Interviewer: The target is a DUF488 family protein from Desulfovibrio: MSIILHRVYEHCLPDADVRILVDRIWPRGIAKAAASWDVWLKDIAPSSELRKWFAHDRGKWNEFQKRYTAELDASGAPLVRLRELLAAHGTAVFLYAAKDQDCNNAVALKNYLESRP

The starting design is a 65-residue minibinder: MLSDAELDRLVDAFYRRFPELAAALEADGISVRGFIRTYLRHGRYEPASRRRLPRAARRWLRRHQ

This is the structural model for those sequences.
Amino acid sequence: MSIILHRVYEHCLPDADVRILVDRIWPRGIAKAAASWDVWLKDIAPSSELRKWFAHDRGKWNEFQKRYTAELDASGAPLVRLRELLAAHGTAVFLYAAKDQDCNNAVALKNYLESRP
Amino acid sequence: MLSDAELDRLVDAFYRRFPELAAALEADGISVRGFIRTYLRHGRYEPASRRRLPRAARRWLRRHQ
């Protein structure tokens, strides 16, 4: 199983068996008919409280990852559904909107999943 | 084989023809565009949705394969 991260606003979407939007908020400027993802798994995303606290502040990145990991450990059904999608497919793309391609929720989610096969 | 423009037209037609099914798919987190693209490519819907398709929707989709 392979996970590729791709910013939803970038062109040249990689080939993959399944494309999953992992943000809680619908990306601005994308009509429903033009959605490039197969599944919007919004409940896997960080809580609104955590997202607002982080506010894309790289200085909070390490603490963000710790708090998001705790949310994922407690999430239940959204994580089960994500693992089922990943088990059913050889490759997956996680789509996200954040401008910071290194310090965002999709990076944290991929790291979480790879540390817990 | 299916161009983006053809897919756009099918997506729009699907929303018009099956608005309740489209809403149900979206409630499950499934994009209508992704659903149509996957169905036309594979002849079935594979993502984690457990939703059964109405007969009319299956017939409509087969006409476009």
């Amino acid at each position: 199983m392979s996970i590729i991260l791709h910013r939803v606003y970038e062109h040249c979407l990689p080939d993959a068996d399944v494309r999953i939007l992992v943000d809680r908020i619908w990306p601005r400027g994308i009509a429903k008919a033009a959605a490039s993802w197969d599944v919007w798994l919004k409940d896997i995303a960080p809580s609104s409280e955590l997202r607002k606290w982080f506010a894309h502040d790289r200085g909070k990145w390490n603490e963000f990852q710790k708090r998001y990991t705790a949310e994922l450990d407690a999430s239940g059904a959204p994580l089960v559904r994500l693992r089922e999608l990943l088990a059913a497919h050889g490759t997956a793309v996680f789509l996200y909107a954040a401008k910071d391609q290194d310090c965002n929720n999709a990076v944290a989610l991929k790291n979480y999943l790879e540390s817990r096969p | 084989m299916l161009s983006d423009a053809e897919l756009d037209r099918l997506v729009d037609a699907f929303y018009r023809r099956f608005p309740e099914l489209a809403a149900a798919l979206e409630a499950d987190g499934i994009s209508v565009r992704g659903f149509i693209r996957t169905y036309l490519r594979h002849g079935r819907y594979e993502p984690a949705s457990r939703r059964r398709l109405p007969r009319a929707a299956r017939r409509w989709l087969r006409r476009h394969q």

Where do they meet?

Designer: Mainly along the target's K32 to W40, a stretch of helix and loop. The binder approaches it with three helices and the loop containing its G29 and S31. All structures and binding effects here are predictions, and none is measured. Each step makes a substitution in the reference, the best design so far.

Interviewer: What does E26W do?

Designer: It is expected to hurt. E26, in the binder's second helix, lies against target K32 and forms a salt bridge with it. Tryptophan cannot supply that charge, which may be why the variant has no reliable placement.

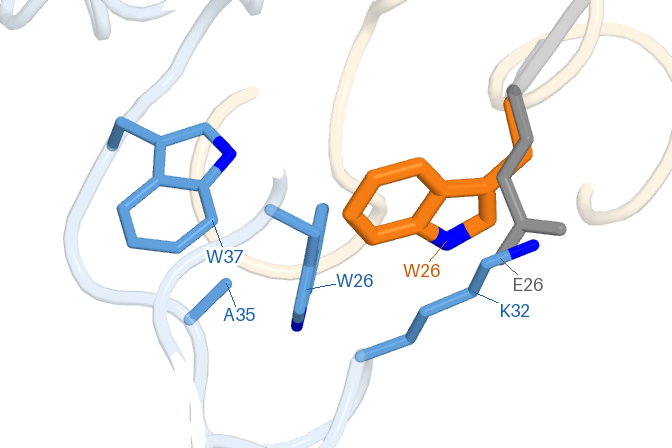
E26W, with the old side chain gray, the new one orange, and the target's own W26, K32, A35 and W37 blue. Only one of the repeated predictions is pictured each time, with dashes for its possible hydrogen bonds; only those that persist from model to model count as bonds in the text.

Interviewer: And V11F, in the first helix?

Designer: That gives a much poorer predicted binder. Valine rests against target A33, and a phenyl ring may be too large there, though its position is uncertain.

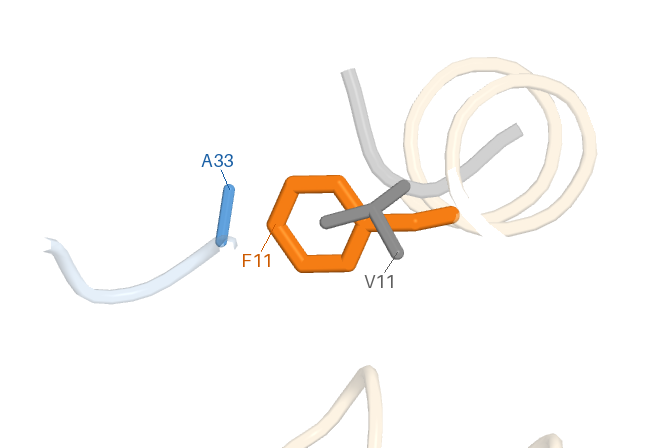
V11F beside target A33.

Interviewer: What about R33V, in the third helix?

Designer: It is predicted to bind far more weakly. The arginine lies along target A33 and A34 and hydrogen-bonds to the A33 backbone. No dependable arrangement emerges with valine, whose side chain lacks both the reach and a hydrogen-bond donor.

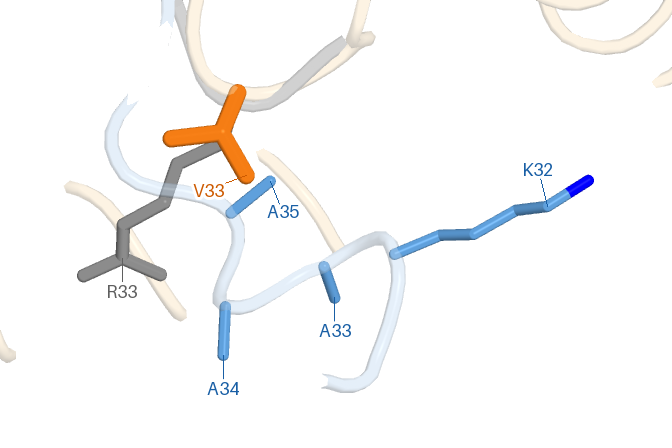
R33V with target K32, A33, A34 and A35.

Interviewer: How does D28Q fare?

Designer: It is a poorer predicted binder, with unresolved docking. D28, in the second helix, hydrogen-bonds to target R81 through its backbone. Glutamine could do that too, so this contact doesn't explain the loss.

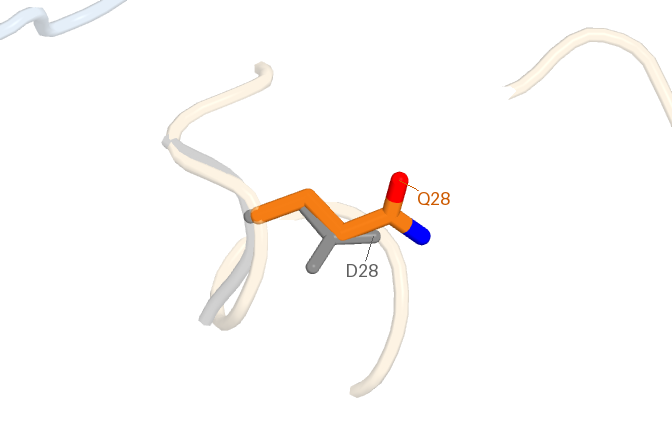
D28Q, with no target residue close enough to draw.

Interviewer: What happens with V11E?

Designer: It is expected to hurt badly, and the binding geometry becomes unclear. Valine's nonpolar contact with target A33 probably makes a poor setting for a charge. Together with V11F, this suggests that both size and polarity matter.

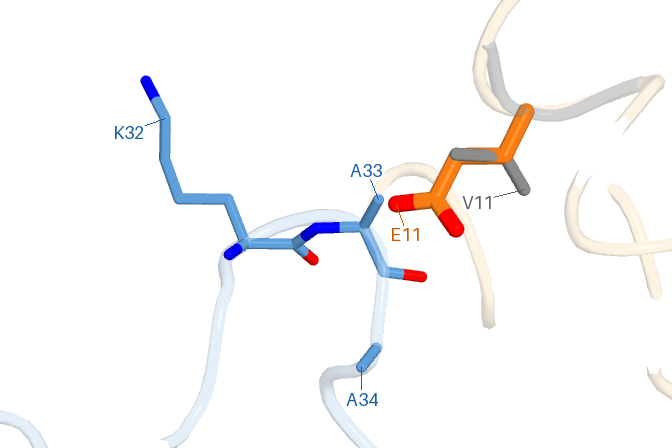
V11E laid onto the reference's pose, near target K32, A33 and A34.

Interviewer: And I30F?

Designer: Weaker binding is predicted. This loop isoleucine only grazes target D38, V39 and R81. The variant cannot be placed reliably, but the ring might disturb its binder neighbours G29 and S31, which form backbone hydrogen bonds with target W40 and D38.

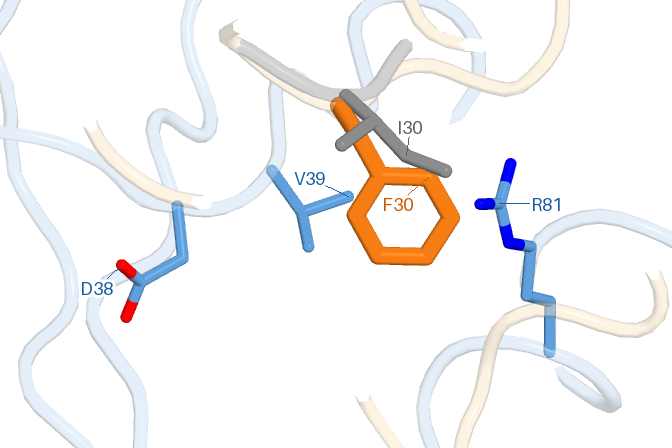
I30F with target D38, V39 and R81.

Interviewer: What does E26D do?

Designer: It is expected to hurt, and it leaves the docking in doubt. Aspartate keeps the charge but is one carbon shorter, so it may reach target K32 less well.

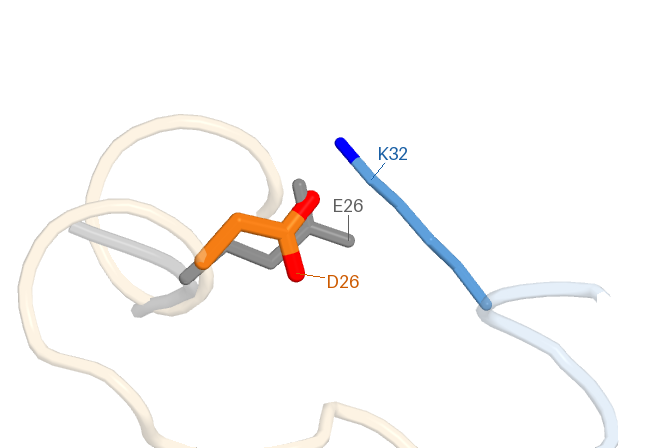
E26D beside target K32.

Interviewer: And E26R?

Designer: A far poorer predicted binder results, with no settled position. Arginine puts a positive charge where glutamate pairs with target K32, plausibly turning attraction into repulsion.

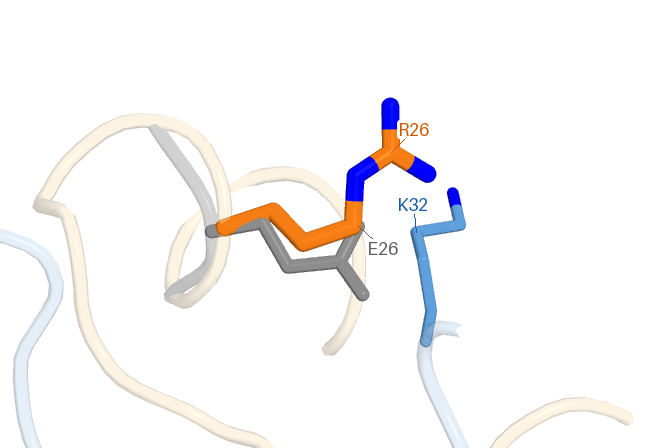
E26R laid onto the reference's pose, beside target K32.

Interviewer: How about Y15F, in the first helix?

Designer: It is predicted to bind much more weakly. Tyrosine sits against target A33, and removing just its hydroxyl leaves no trustworthy arrangement. That hydroxyl shows no hydrogen bond to the target, so the contacts don't account for the drop.

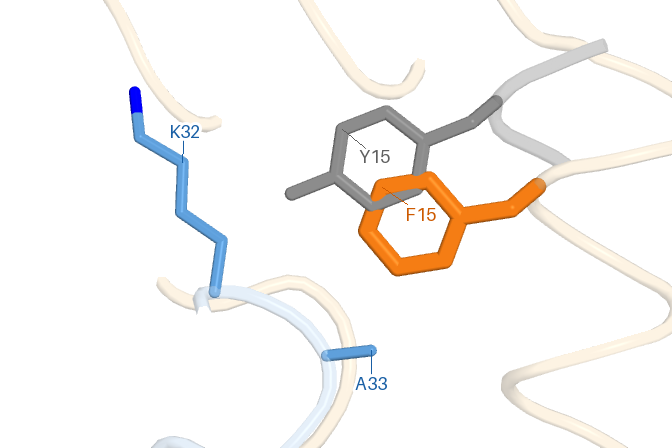
Y15F with target K32 and A33.

Interviewer: What comes of E26V?

Designer: It is expected to hurt greatly, and the new contacts are uncertain. Valine cannot form the salt bridge with target K32, and its short, branched side chain may also suit the helix poorly.

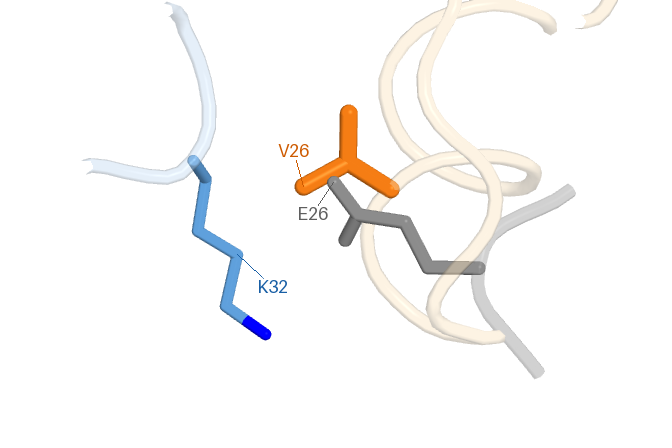
E26V beside target K32.

Interviewer: And E26K?

Designer: Predicted binding is far weaker, with no clear placement. Like arginine, lysine probably repels target K32. The substitutions here together suggest that glutamate supplies both the charge and the length this contact needs.

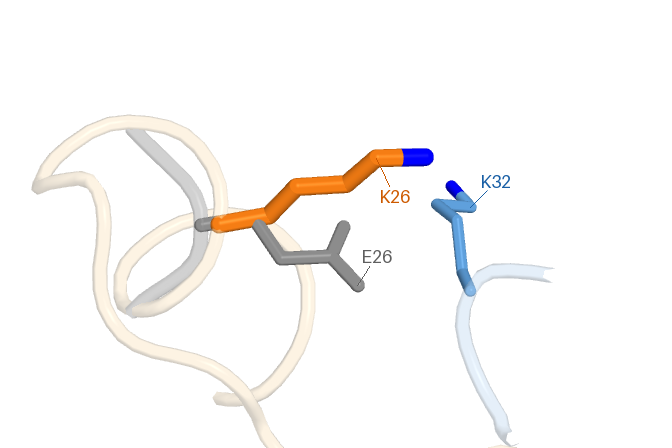
E26K laid onto the reference's pose, beside target K32.

Interviewer: What does S49A do?

Designer: Predicted binding is essentially unchanged. Neither residue at this loop position keeps in contact with the target. Serine stays, and the starting design remains the reference.

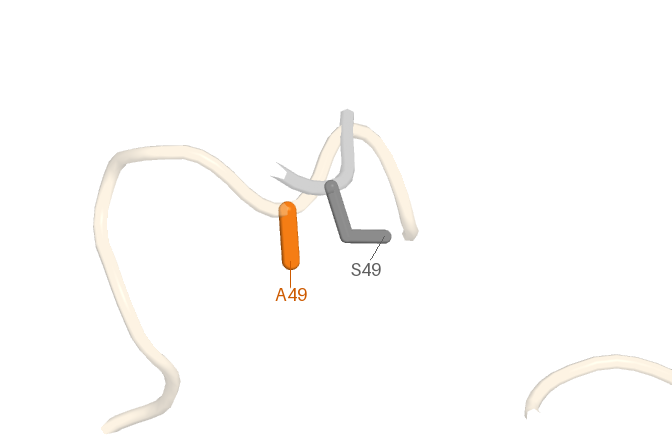
S49A, with no target residue close enough to draw.

Interviewer: And A48L, next door?

Designer: It is expected to help. Alanine only brushes target R81 and L85, whereas leucine rests against target D38 and its backbone hydrogen-bonds to R81. The larger side chain may fill space and seat the loop better, although binder R33 loses its contact with target A34. A48L is carried into the reference.

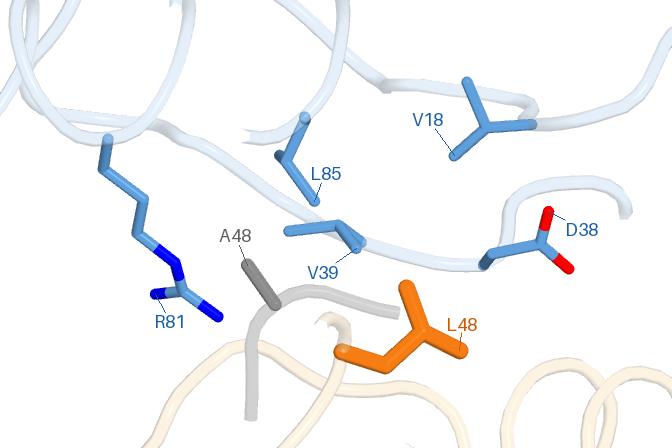
A48L with target V18, D38, V39, R81 and L85.

Interviewer: How does R33Q compare with that reference?

Designer: It is a poorer predicted binder. The arginine now only skims target A33 and A35, and glutamine skims A35 and S36, while binder H42 gains contact with target D17. These changes offer no clear reason for the loss.

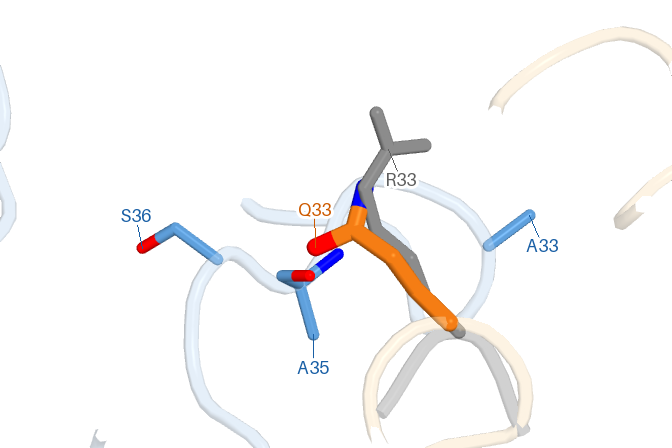
R33Q with target A33, A35 and S36.

Interviewer: What about R37N, in the same helix?

Designer: It is predicted to bind more weakly. R37 forms a salt bridge with target D38, despite lying near the positive target R19. Asparagine makes no lasting contact, and binder L48 loses its hydrogen bond to target R81. The bridge seems worth more than any relief from repulsion.

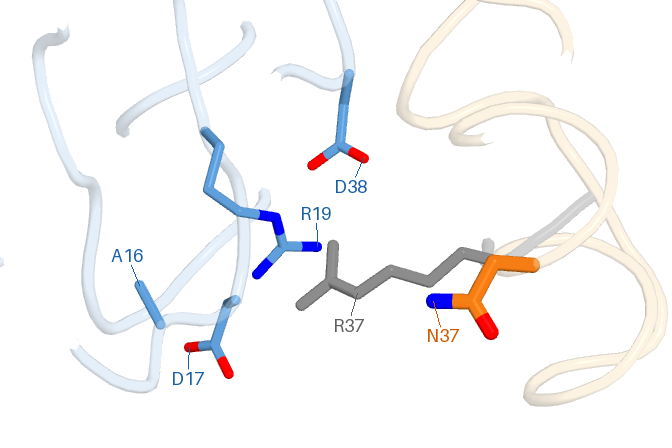
R37N with target A16, D17, R19 and D38.

Interviewer: And S31Y?

Designer: It is expected to hurt severely. This loop serine nestles against target W37, hydrogen-bonds to its backbone, and pairs backbone to backbone with target D38. The variant's placement is unreliable, but tyrosine is probably too bulky for so close an approach.

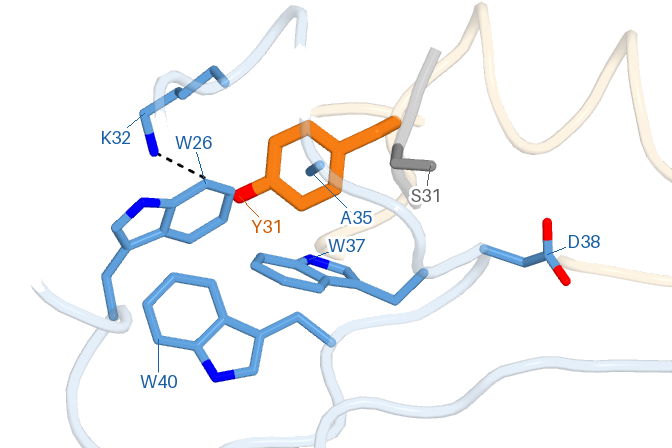
S31Y with target W26, K32, A35, W37, D38 and W40.

Interviewer: What happens with E46I?

Designer: The design is predicted to bind more tightly. The loop glutamate has no consistent partner, while isoleucine lies against target D38 and L85. A nonpolar side chain plausibly suits the leucine and avoids a negative charge near the aspartate.

The binder also shifts. Its R37 hydrogen-bonds to the backbone of target D17, its R41 meets that same residue, and its T38 meets target D38. Meanwhile binder V11 and Y15 leave target A33, and S31 no longer nestles against target W37. The gain may therefore reflect the whole rearrangement. E46I joins A48L in the reference.

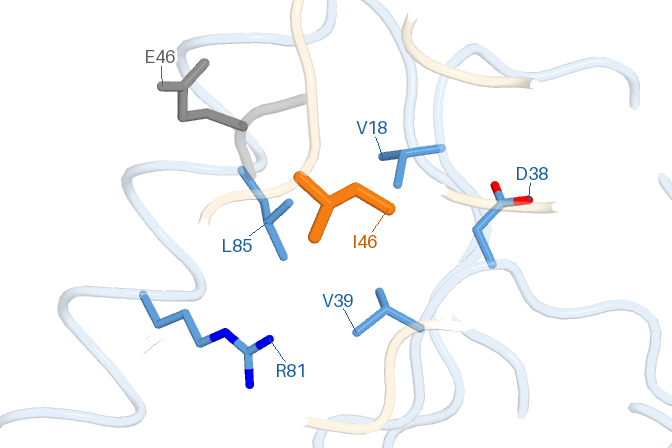
E46I, with the old binder laid onto the new pose, near target V18, D38, V39, R81 and L85.

Interviewer: And T38Y, in the third helix?

Designer: That makes a much better predicted binder. Where threonine touches target D38, tyrosine reaches target H89, lying against it and forming a hydrogen bond. A long aromatic side chain with a polar tip seems well matched to that histidine. Binder V11 and Y15 also regain contact with target A33, and the substitution is kept.

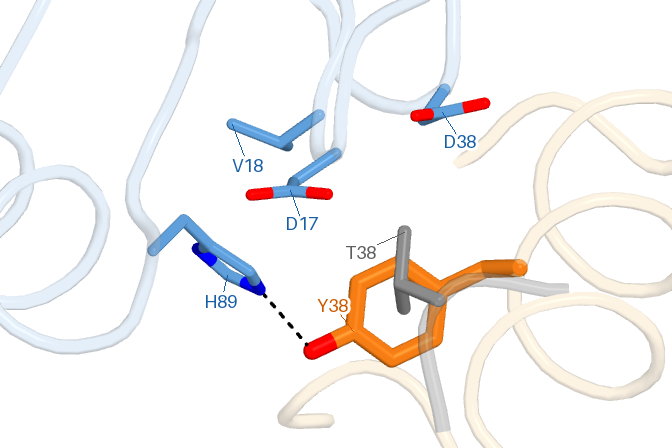
T38Y with target D17, V18, D38 and H89.

Interviewer: Which design is best overall?

Designer: The one carrying A48L, E46I and T38Y. It is predicted to bind far more tightly than the start, and its interface is modelled with confidence.

Its sequence is: MLSDAELDRLVDAFYRRFPELAAALEADGISVRGFIRYYLRHGRYIPLSRRRLPRAARRWLRRHQ

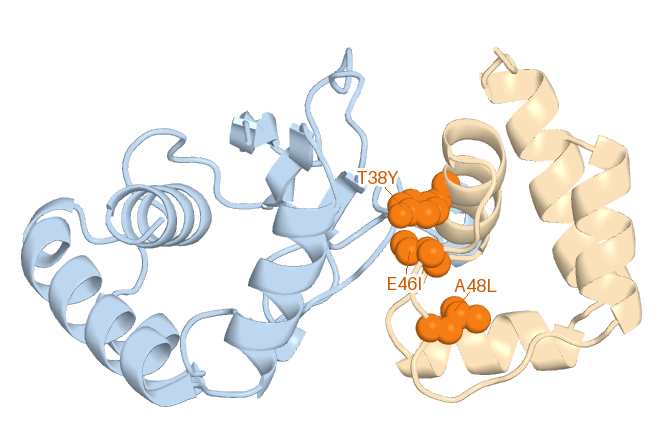
The whole final complex, with the target pale blue, the binder pale orange, and the side chains from T38Y, E46I and A48L as orange spheres.

Interviewer: So what does this target want from a binder?

Designer: Around the target's K32 to W40, the predictions favor glutamate at binder position 26 for K32, with V11 and Y15 against A33. They also favor a compact binder loop, whose G29 and S31 hydrogen-bond to the target backbone.

On the third helix, positive side chains suit the target's acids: R37 pairs with target D38, and R41 with target D15 and D17. Binder H42 hydrogen-bonds to the D17 backbone, and Y38 reaches target H89. Nonpolar residues suit the following loop, with I46 against target D38 and V39 in the final complex, and P47 against target L85. Leucine at binder position 48 is favored when introduced, though it is not among the main final contacts.

The predictions argue against shortening, neutralizing or reversing the charged side chain at binder position 26, and against aromatic bulk at 11, 30 or 31. They also disfavor an acid at 11, removing the Y15 hydroxyl, and the neutral replacements tried for D28, R33 and R37.